The target is a bacterial toxin of the RelE/ParE family, from a type II toxin-antitoxin system. The binder, a nanobody, sits against a helical surface that mixes hydrophobic and acidic side chains.

Target sequence: MTDRVKTLIPRQAANQDAADAVDYLVREAGLEVALRFIEAFEDACLHISTHPESGSPRFGWELDRPGLRVWPVQGFGYLAFYYVEEDFVDLWRVLHTSRDIPSSLLGYLTD

Starting nanobody: DVQLQASGGGSVQAGGSLRLSCVASQNVSFVFLGGWYRQVPGSQRERVALIYKGSPEYAGSVEGRFTISRDNAKNSIYLQMNNLKPEDSAVYYCRAYLPLGYWGQGTQVTVSS

In silico complex, binder last:
């Protein structure tokens, strides 16, 4: 374990993304599957909090956003997009890999 | 700060009733999804009841006897437990879901034969 754990702070859009994923999974696969998603999402957030530098920088290059990192929600095809700040982790979005990720991020980033 | 506070546990005779309460502090909400779990020593925590966007769901072992409810104005969920049986004895935990999962401190329920 690292000698520091950063507080993860989800933006409203990230909270909404996670809620939308749960609603989708309830409709398509049932509540038990949606609960497993929540656990996987929490595990991803814990990992990001404890190892914030381990996420992939892949989309930072594509969107000219230096420092943007990505960590997967294991088993569910969702990615958590975040920045590492000095005192916290800034969780921006939680998007399904089948989505148009550049367009989804650009719409949020103009906020 | 404590983000969830569960209360209402105690000792009752079989057939009795208890009402558990869980109050969430600022930045924690039951509007989307909240729940009650219980744990007997040496076992995994088991789901007892959930409330998903106001709609309750129950474990089969408690359906018809327990009722989960929510009061959004008080940022609280409740578990009304009727016709209690000794096998309902456990530490009961509340949980809020999303943004991140939060657990309350447990409250002991003991049901005597």
């Amino acid at each position: 374990m690292t000698d520091r754990v950063k507080t993860l702070i989800p933006r409203q859009a990230a909270n909404q993304d996670a809620a939308d994923a749960v609603d989708y999974l309830v409709r398509e696969a049932g509540l038990e599957v949606a609960l497993r998603f929540i656990e996987a999402f929490e595990d991803a957030c814990l990992h990001i909090s404890t190892h914030p530098e381990s996420g992939s920088p892949r989309f930072g290059w594509e969107l000219d956003r230096p420092g943007l990192r990505v960590w997967p929600v294991q088993g569910f095809g969702y990615l958590a997009f975040y920045y590492v700040e000095e005192d916290f982790v800034d969780l921006w979005r939680v998007l399904h890999t089948s989505r148009d990720i550049p367009s989804s991020l650009l719409g949020y980033l103009t906020d | 700060d404590v983000q969830l506070q569960a209360s209402g546990g105690g000792s009752v005779q079989a057939g009795g009733s208890l009402r558990l309460s869980c109050v969430a502090s600022q930045n924690v909400s039951f509007v989307f999804l909240g729940g009650w779990y219980r744990q007997v020593p040496g076992s995994q925590r088991e789901r007892v009841a959930l409330i998903y966007k106001g709609s309750p769901e129950y474990a089969g072992s408690v359906e018809g006897r327990f009722t989960i409810s929510r009061d959004n104005a008080k940022n609280s969920i409740y578990l009304q437990m009727n016709n209690l049986k000794p096998e309902d004895s456990a530490v009961y935990y509340c949980r809020a879901y999303l943004p991140l999962g939060y657990w309350g401190q447990g409250t002991q329920v003991t049901v005597s034969s």

Numbering runs sequentially along each chain, not by an antibody scheme. All structures and outcomes here are computed predictions about the interface, not measurements. Substitutions are made in the nanobody, and each design is compared with the working design, the best so far.

Problem: Tyr97 of CDR3 lies against target Ile38, and Leu100 against target Phe41 and Cys45. What does Tyr97→Arg/Leu100→Arg do?

Solution: The design ranks worse. Arg97 keeps Ile38 and forms salt bridges with target Glu39 and Glu42, while Arg100 keeps Phe41 but loses Cys45. The new charge pairs may not repay the cost of placing charges on a hydrophobic patch.

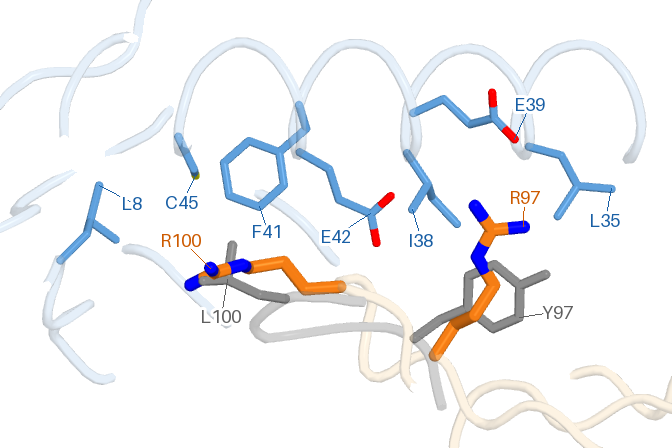
Tyr97→Arg/Leu100→Arg near target Ile38, Glu39, Phe41 and Glu42, with old side chains gray, new ones orange and target residues blue. Throughout, dashed lines are the polar contacts of just the one model drawn; the discussion ignores those that don't recur across predictions.

Problem: Phe32 of CDR1 rests on target Ala19, Val22 and Asp23, and Arg95 of CDR3 forms a salt bridge with target Glu42. How does Phe32→Tyr/Arg95→Thr fare?

Solution: Predicted affinity rises, and this becomes the working design. Tyr32 keeps the ring's packing and adds hydrogen bonds to Asp23 and the Ala19 backbone, which plausibly outweigh the salt bridge that Thr95 gives up. Nearby in CDR3, Pro99 gains target Ala18 and Leu98 loses Ala19.

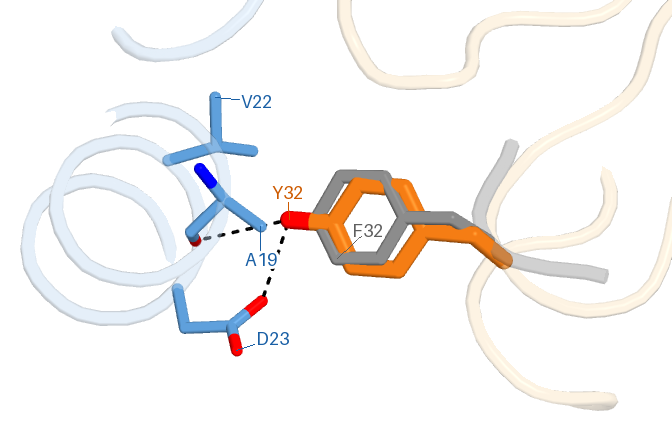
Phe32→Tyr beside target Ala19, Val22 and Asp23.

Problem: Tyr32 holds those hydrogen bonds, and Leu100 now touches target Phe41 and Glu42. What follows from Tyr32→Asn/Leu100→Trp?

Solution: The design ranks far worse, and no reliable pose emerges. Asparagine may be too short to replace the ring, or tryptophan too bulky for its place.

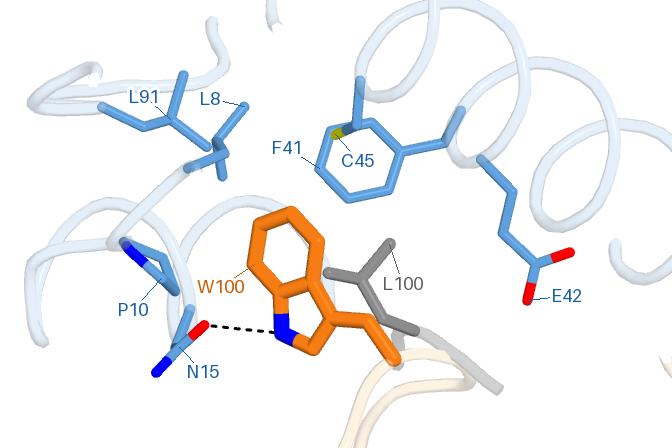
Leu100→Trp with target Phe41, Glu42 and Cys45.

Problem: Leu33 of CDR1 grazes target Leu35 and Ile38, while Pro99 meets target Ala18. What is the effect of Leu33→Gln/Pro99→Val?

Solution: Predicted affinity falls steeply, and the placement is uncertain. Such modest contacts hardly explain this, though either residue might help shape its loop.

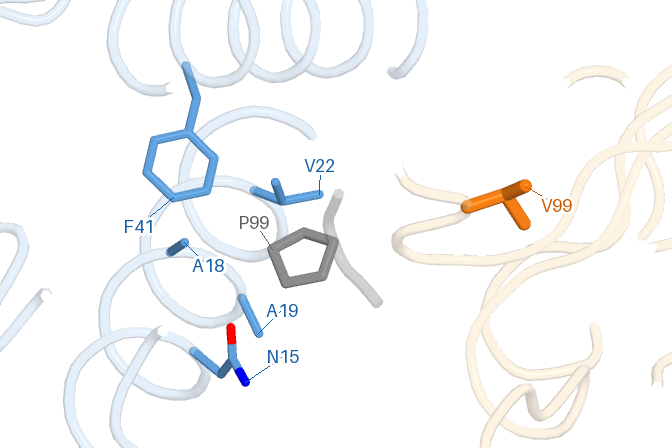
Pro99→Val laid onto the earlier pose, near target Asn15, Ala18 and Ala19.

Problem: Tyr32 bonds to target Ala19 and Asp23, and Leu100 covers target Phe41 and Glu42. How does Tyr32→His/Leu100→Arg compare?

Solution: It is expected to be a much weaker binder. His32 retains the packing and the Asp23 hydrogen bond but misses the Ala19 backbone, and Arg100 touches only Phe41. Either the shorter ring or the added charge could be responsible.

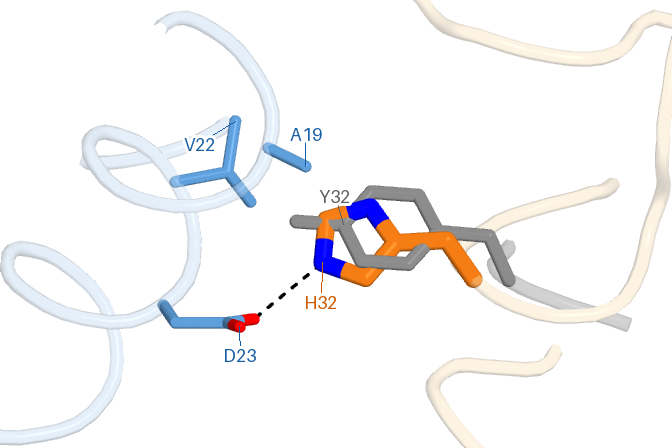
Tyr32→His beside target Ala19, Val22 and Asp23.

Problem: Tyr52 of CDR2 hydrogen-bonds to target Asp23 and leans on Val26, while Pro99 touches target Ala18. What comes of Tyr52→Arg/Pro99→Tyr?

Solution: The pair is computed to be highly unfavorable, with no dependable pose. Arginine could in principle pair with Asp23, but losing the aromatic ring or the rigid proline may matter more.

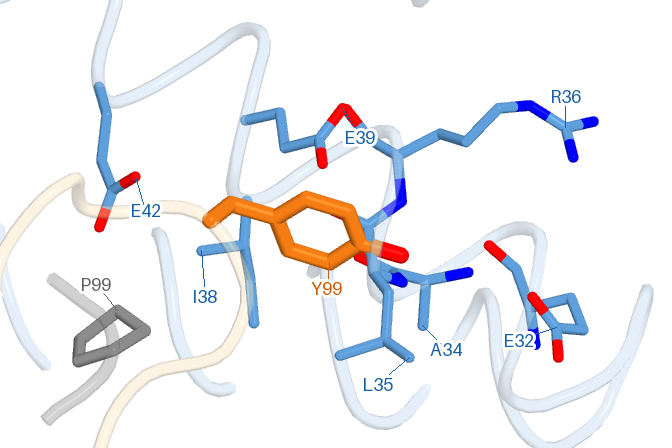
Pro99→Tyr laid onto the earlier pose, with target Leu35, Ile38 and Glu39.

Problem: Tyr97 contacts target Ile38, and Leu100 adjoins target Phe41 and Glu42. What does Tyr97→Ile/Leu100→Glu do?

Solution: It ranks far worse and cannot be placed with confidence. Glu100 would bring negative charge toward Glu42, and Ile97 may lack the tyrosine's reach.

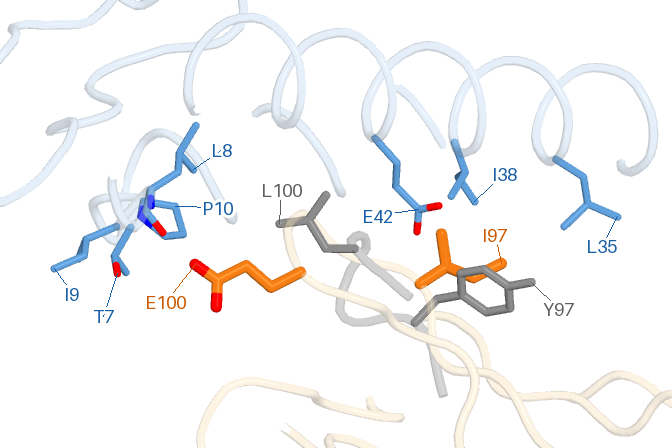
Tyr97→Ile/Leu100→Glu with target Leu35, Ile38 and Glu42.

Problem: In CDR2, Tyr52 contacts target Asp23 and Val26, and Lys53 forms a salt bridge with Asp23. How does Tyr52→Gln/Lys53→Tyr fare?

Solution: Predicted affinity falls sharply, and no convincing complex results. Replacing both residues at once probably weakens this loop's hold on Asp23.

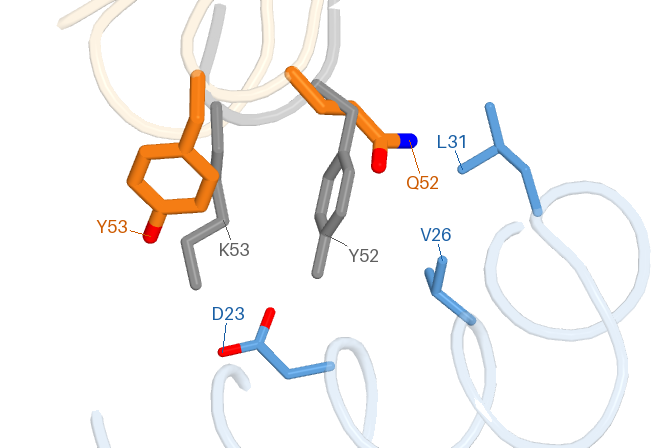
Tyr52→Gln/Lys53→Tyr laid onto the earlier pose, beside target Asp23, Val26 and Leu31.

Problem: Tyr32 and Tyr52 each hydrogen-bond to target Asp23. What happens with Tyr32→Phe/Tyr52→Arg?

Solution: A much weaker binder is expected, and its pose is unresolved. Phe32 allowed a defined pose in the starting nanobody, so suspicion falls on Arg52 or on the loss of both hydroxyls together.

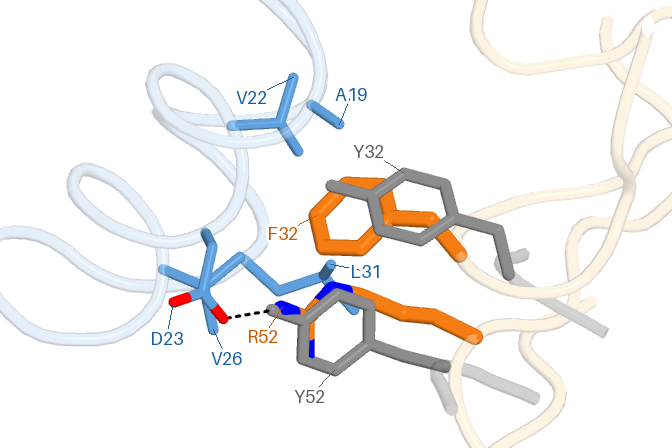
Tyr32→Phe/Tyr52→Arg near target Ala19, Val22, Asp23 and Val26.

Problem: Glu57 of CDR2 lies against target Leu31, and Leu98 just brushes target Asn15. What is the effect of Glu57→Ile/Leu98→Ser?

Solution: The design ranks worse. Ile57 still meets Leu31 and Ser98 still brushes Asn15, so the contacts leave the decline unexplained.

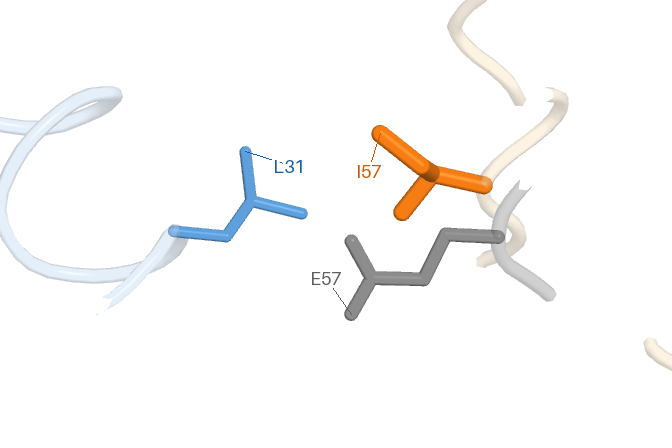
Glu57→Ile beside target Leu31.

Problem: Val31 of CDR1 has no lasting target contact, and Gly101 of CDR3 hydrogen-bonds through its backbone to target Glu42. How does Val31→Thr/Gly101→Ser compare?

Solution: The pair is computed to be favorable and joins Tyr32 and Thr95 in the working design. Ser101 keeps the backbone bond and adds a side-chain hydrogen bond to Glu42. Thr31 makes no steady contact, so the serine is the likelier contributor, though it is not tested alone.

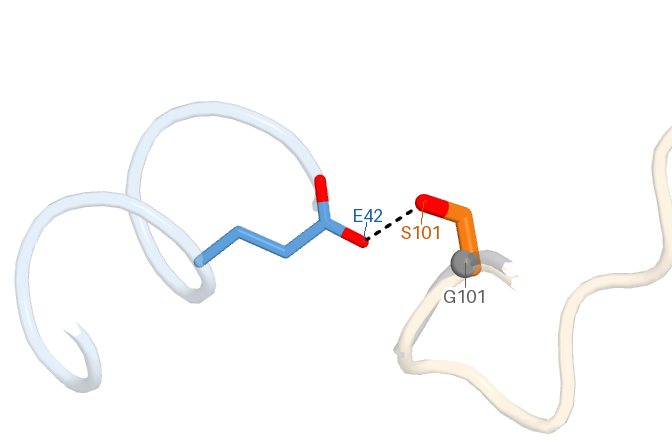
Gly101→Ser beside target Glu42.

Problem: Leu50 of CDR2 spans target Leu31 and Leu35, and Ser101 bonds to target Glu42. What follows from Leu50→Ala/Ser101→Glu?

Solution: Predicted affinity falls a long way. Ala50 reaches only Leu35, and Glu101 loses the hydrogen bonds, perhaps repelled by Glu42. The nanobody shifts, bringing its Arg47 to target Glu39, Tyr52 to Leu31 and Leu100 to Cys45, but these contacts do not compensate.

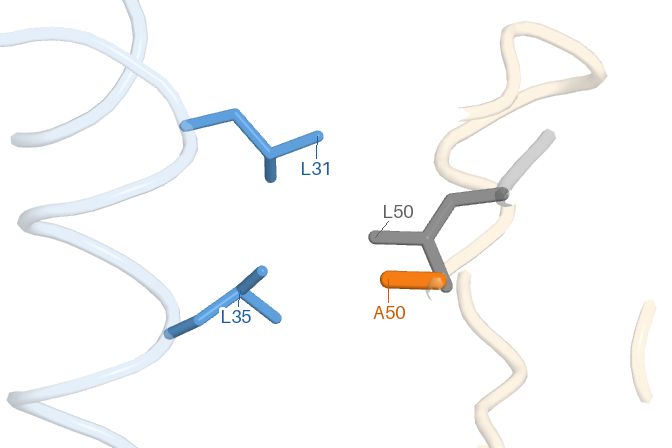
Leu50→Ala beside target Leu31 and Leu35.

Problem: Leu33 lightly touches target Leu35 and Ile38, and Leu100 sits on target Phe41 and Glu42. What does Leu33→Gly/Leu100→Arg do?

Solution: It ranks far worse, without a trustworthy pose. Glycine may loosen CDR1, and arginine may suit Phe41 poorly: every design carrying Arg100 has lost ground, though always alongside another substitution.

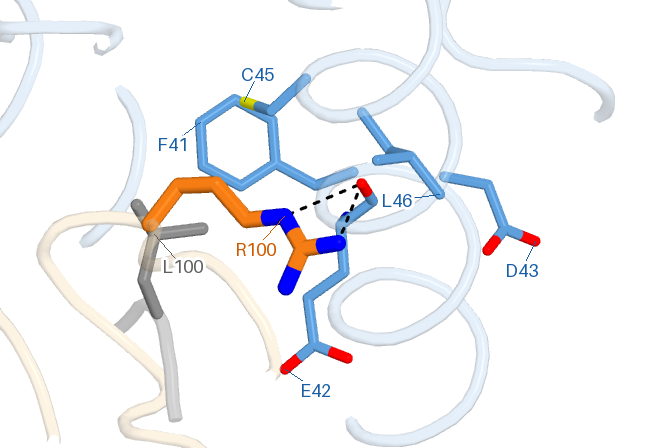
Leu100→Arg near target Phe41, Glu42 and Cys45.

Problem: Pro99 contacts target Ala18, and Leu100 contacts target Phe41 and Glu42. What comes of Pro99→Leu/Leu100→Ile?

Solution: The change is computed to be strongly unfavorable. Leu99 reaches target Pro10, Asn15, Phe41 and Leu91, but Ile100 moves to Cys45, and nanobody Tyr97 loses a contact with target Leu35. CDR3 seems to rearrange, gaining hydrophobic contacts without fitting better.

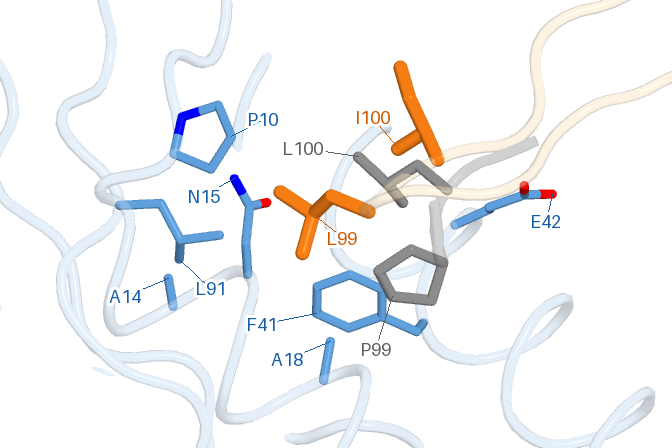
Pro99→Leu/Leu100→Ile among target Pro10, Asn15, Ala18, Phe41 and Leu91.

Problem: Tyr32 and Tyr52 share target Asp23 while resting on Val22 and Val26, respectively. How does Tyr32→Asp/Tyr52→Ile fare?

Solution: This design is expected to be a far weaker binder, and it adopts a different pose. Asp32 lies near the like-charged Asp23, and Ile52 meets target Leu31. Repulsion and the lost hydrogen bonds are probable causes.

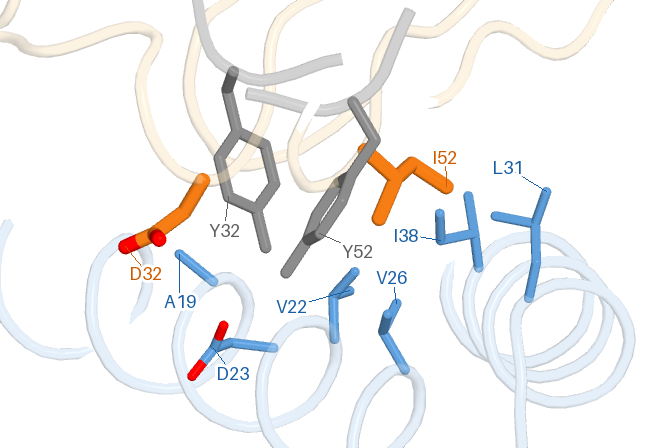
Tyr32→Asp/Tyr52→Ile with target Val22, Asp23, Val26 and Leu31.

Problem: Tyr52 engages target Asp23 and Val26, and Ser101 engages target Glu42. What happens with Tyr52→Gly/Ser101→Leu?

Solution: The design ranks far worse, with no settled placement. Neither replacement offers a side-chain hydrogen bond, which likely weakens the hold on both acidic residues.

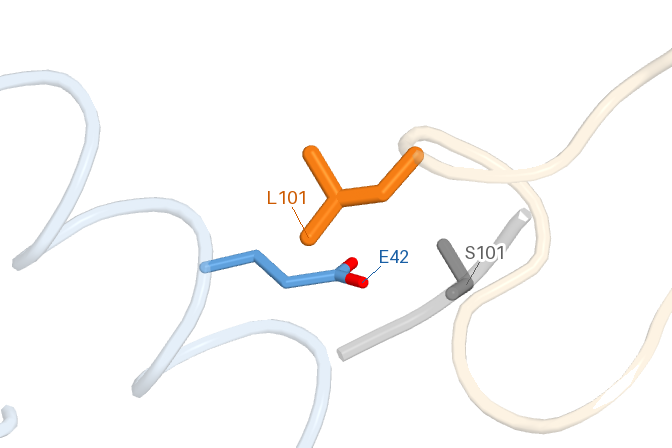
Ser101→Leu laid onto the earlier pose, beside target Glu42.

The best design overall carries Val31→Thr/Phe32→Tyr/Arg95→Thr/Gly101→Ser. It ranks far better than the starting nanobody, and its interface is predicted with moderate confidence.

Final sequence: DVQLQASGGGSVQAGGSLRLSCVASQNVSFTYLGGWYRQVPGSQRERVALIYKGSPEYAGSVEGRFTISRDNAKNSIYLQMNNLKPEDSAVYYCTAYLPLSYWGQGTQVTVSS

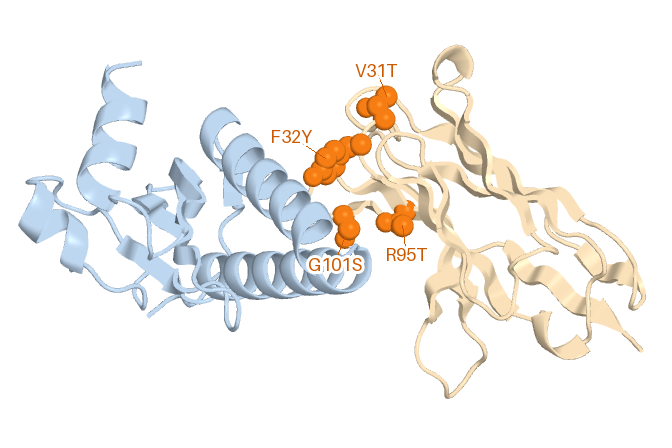
The whole final complex, with the target pale blue, the nanobody pale orange and side chains that differ from the start as orange spheres.

The predictions favor a binder that meets this target's acidic residues with well-placed hydrogen-bond donors while covering the hydrophobic surface between them. Target Asp23 is best served by nanobody Tyr32, Tyr52 and Lys53, with the rings also covering Ala19, Val22 and Val26. Target Glu42 suits a small hydroxyl-bearing residue, Ser101. Nanobody Leu50, Tyr97 and Leu100 supply nonpolar surface for target Leu31, Leu35, Ile38 and Phe41, while Pro99 meets Ala18. Framework Arg47 pairs with target Glu32, and nanobody Glu57 rests on Leu31.

The predictions disfavor acidic side chains at nanobody positions 32, 100 and 101, arginine at 52 or 100, and replacement of Leu33, Tyr52 or Pro99. Extra salt bridges or hydrophobic contacts do not guarantee a better rank. Because every design changes two residues together, these preferences for single positions remain inferences.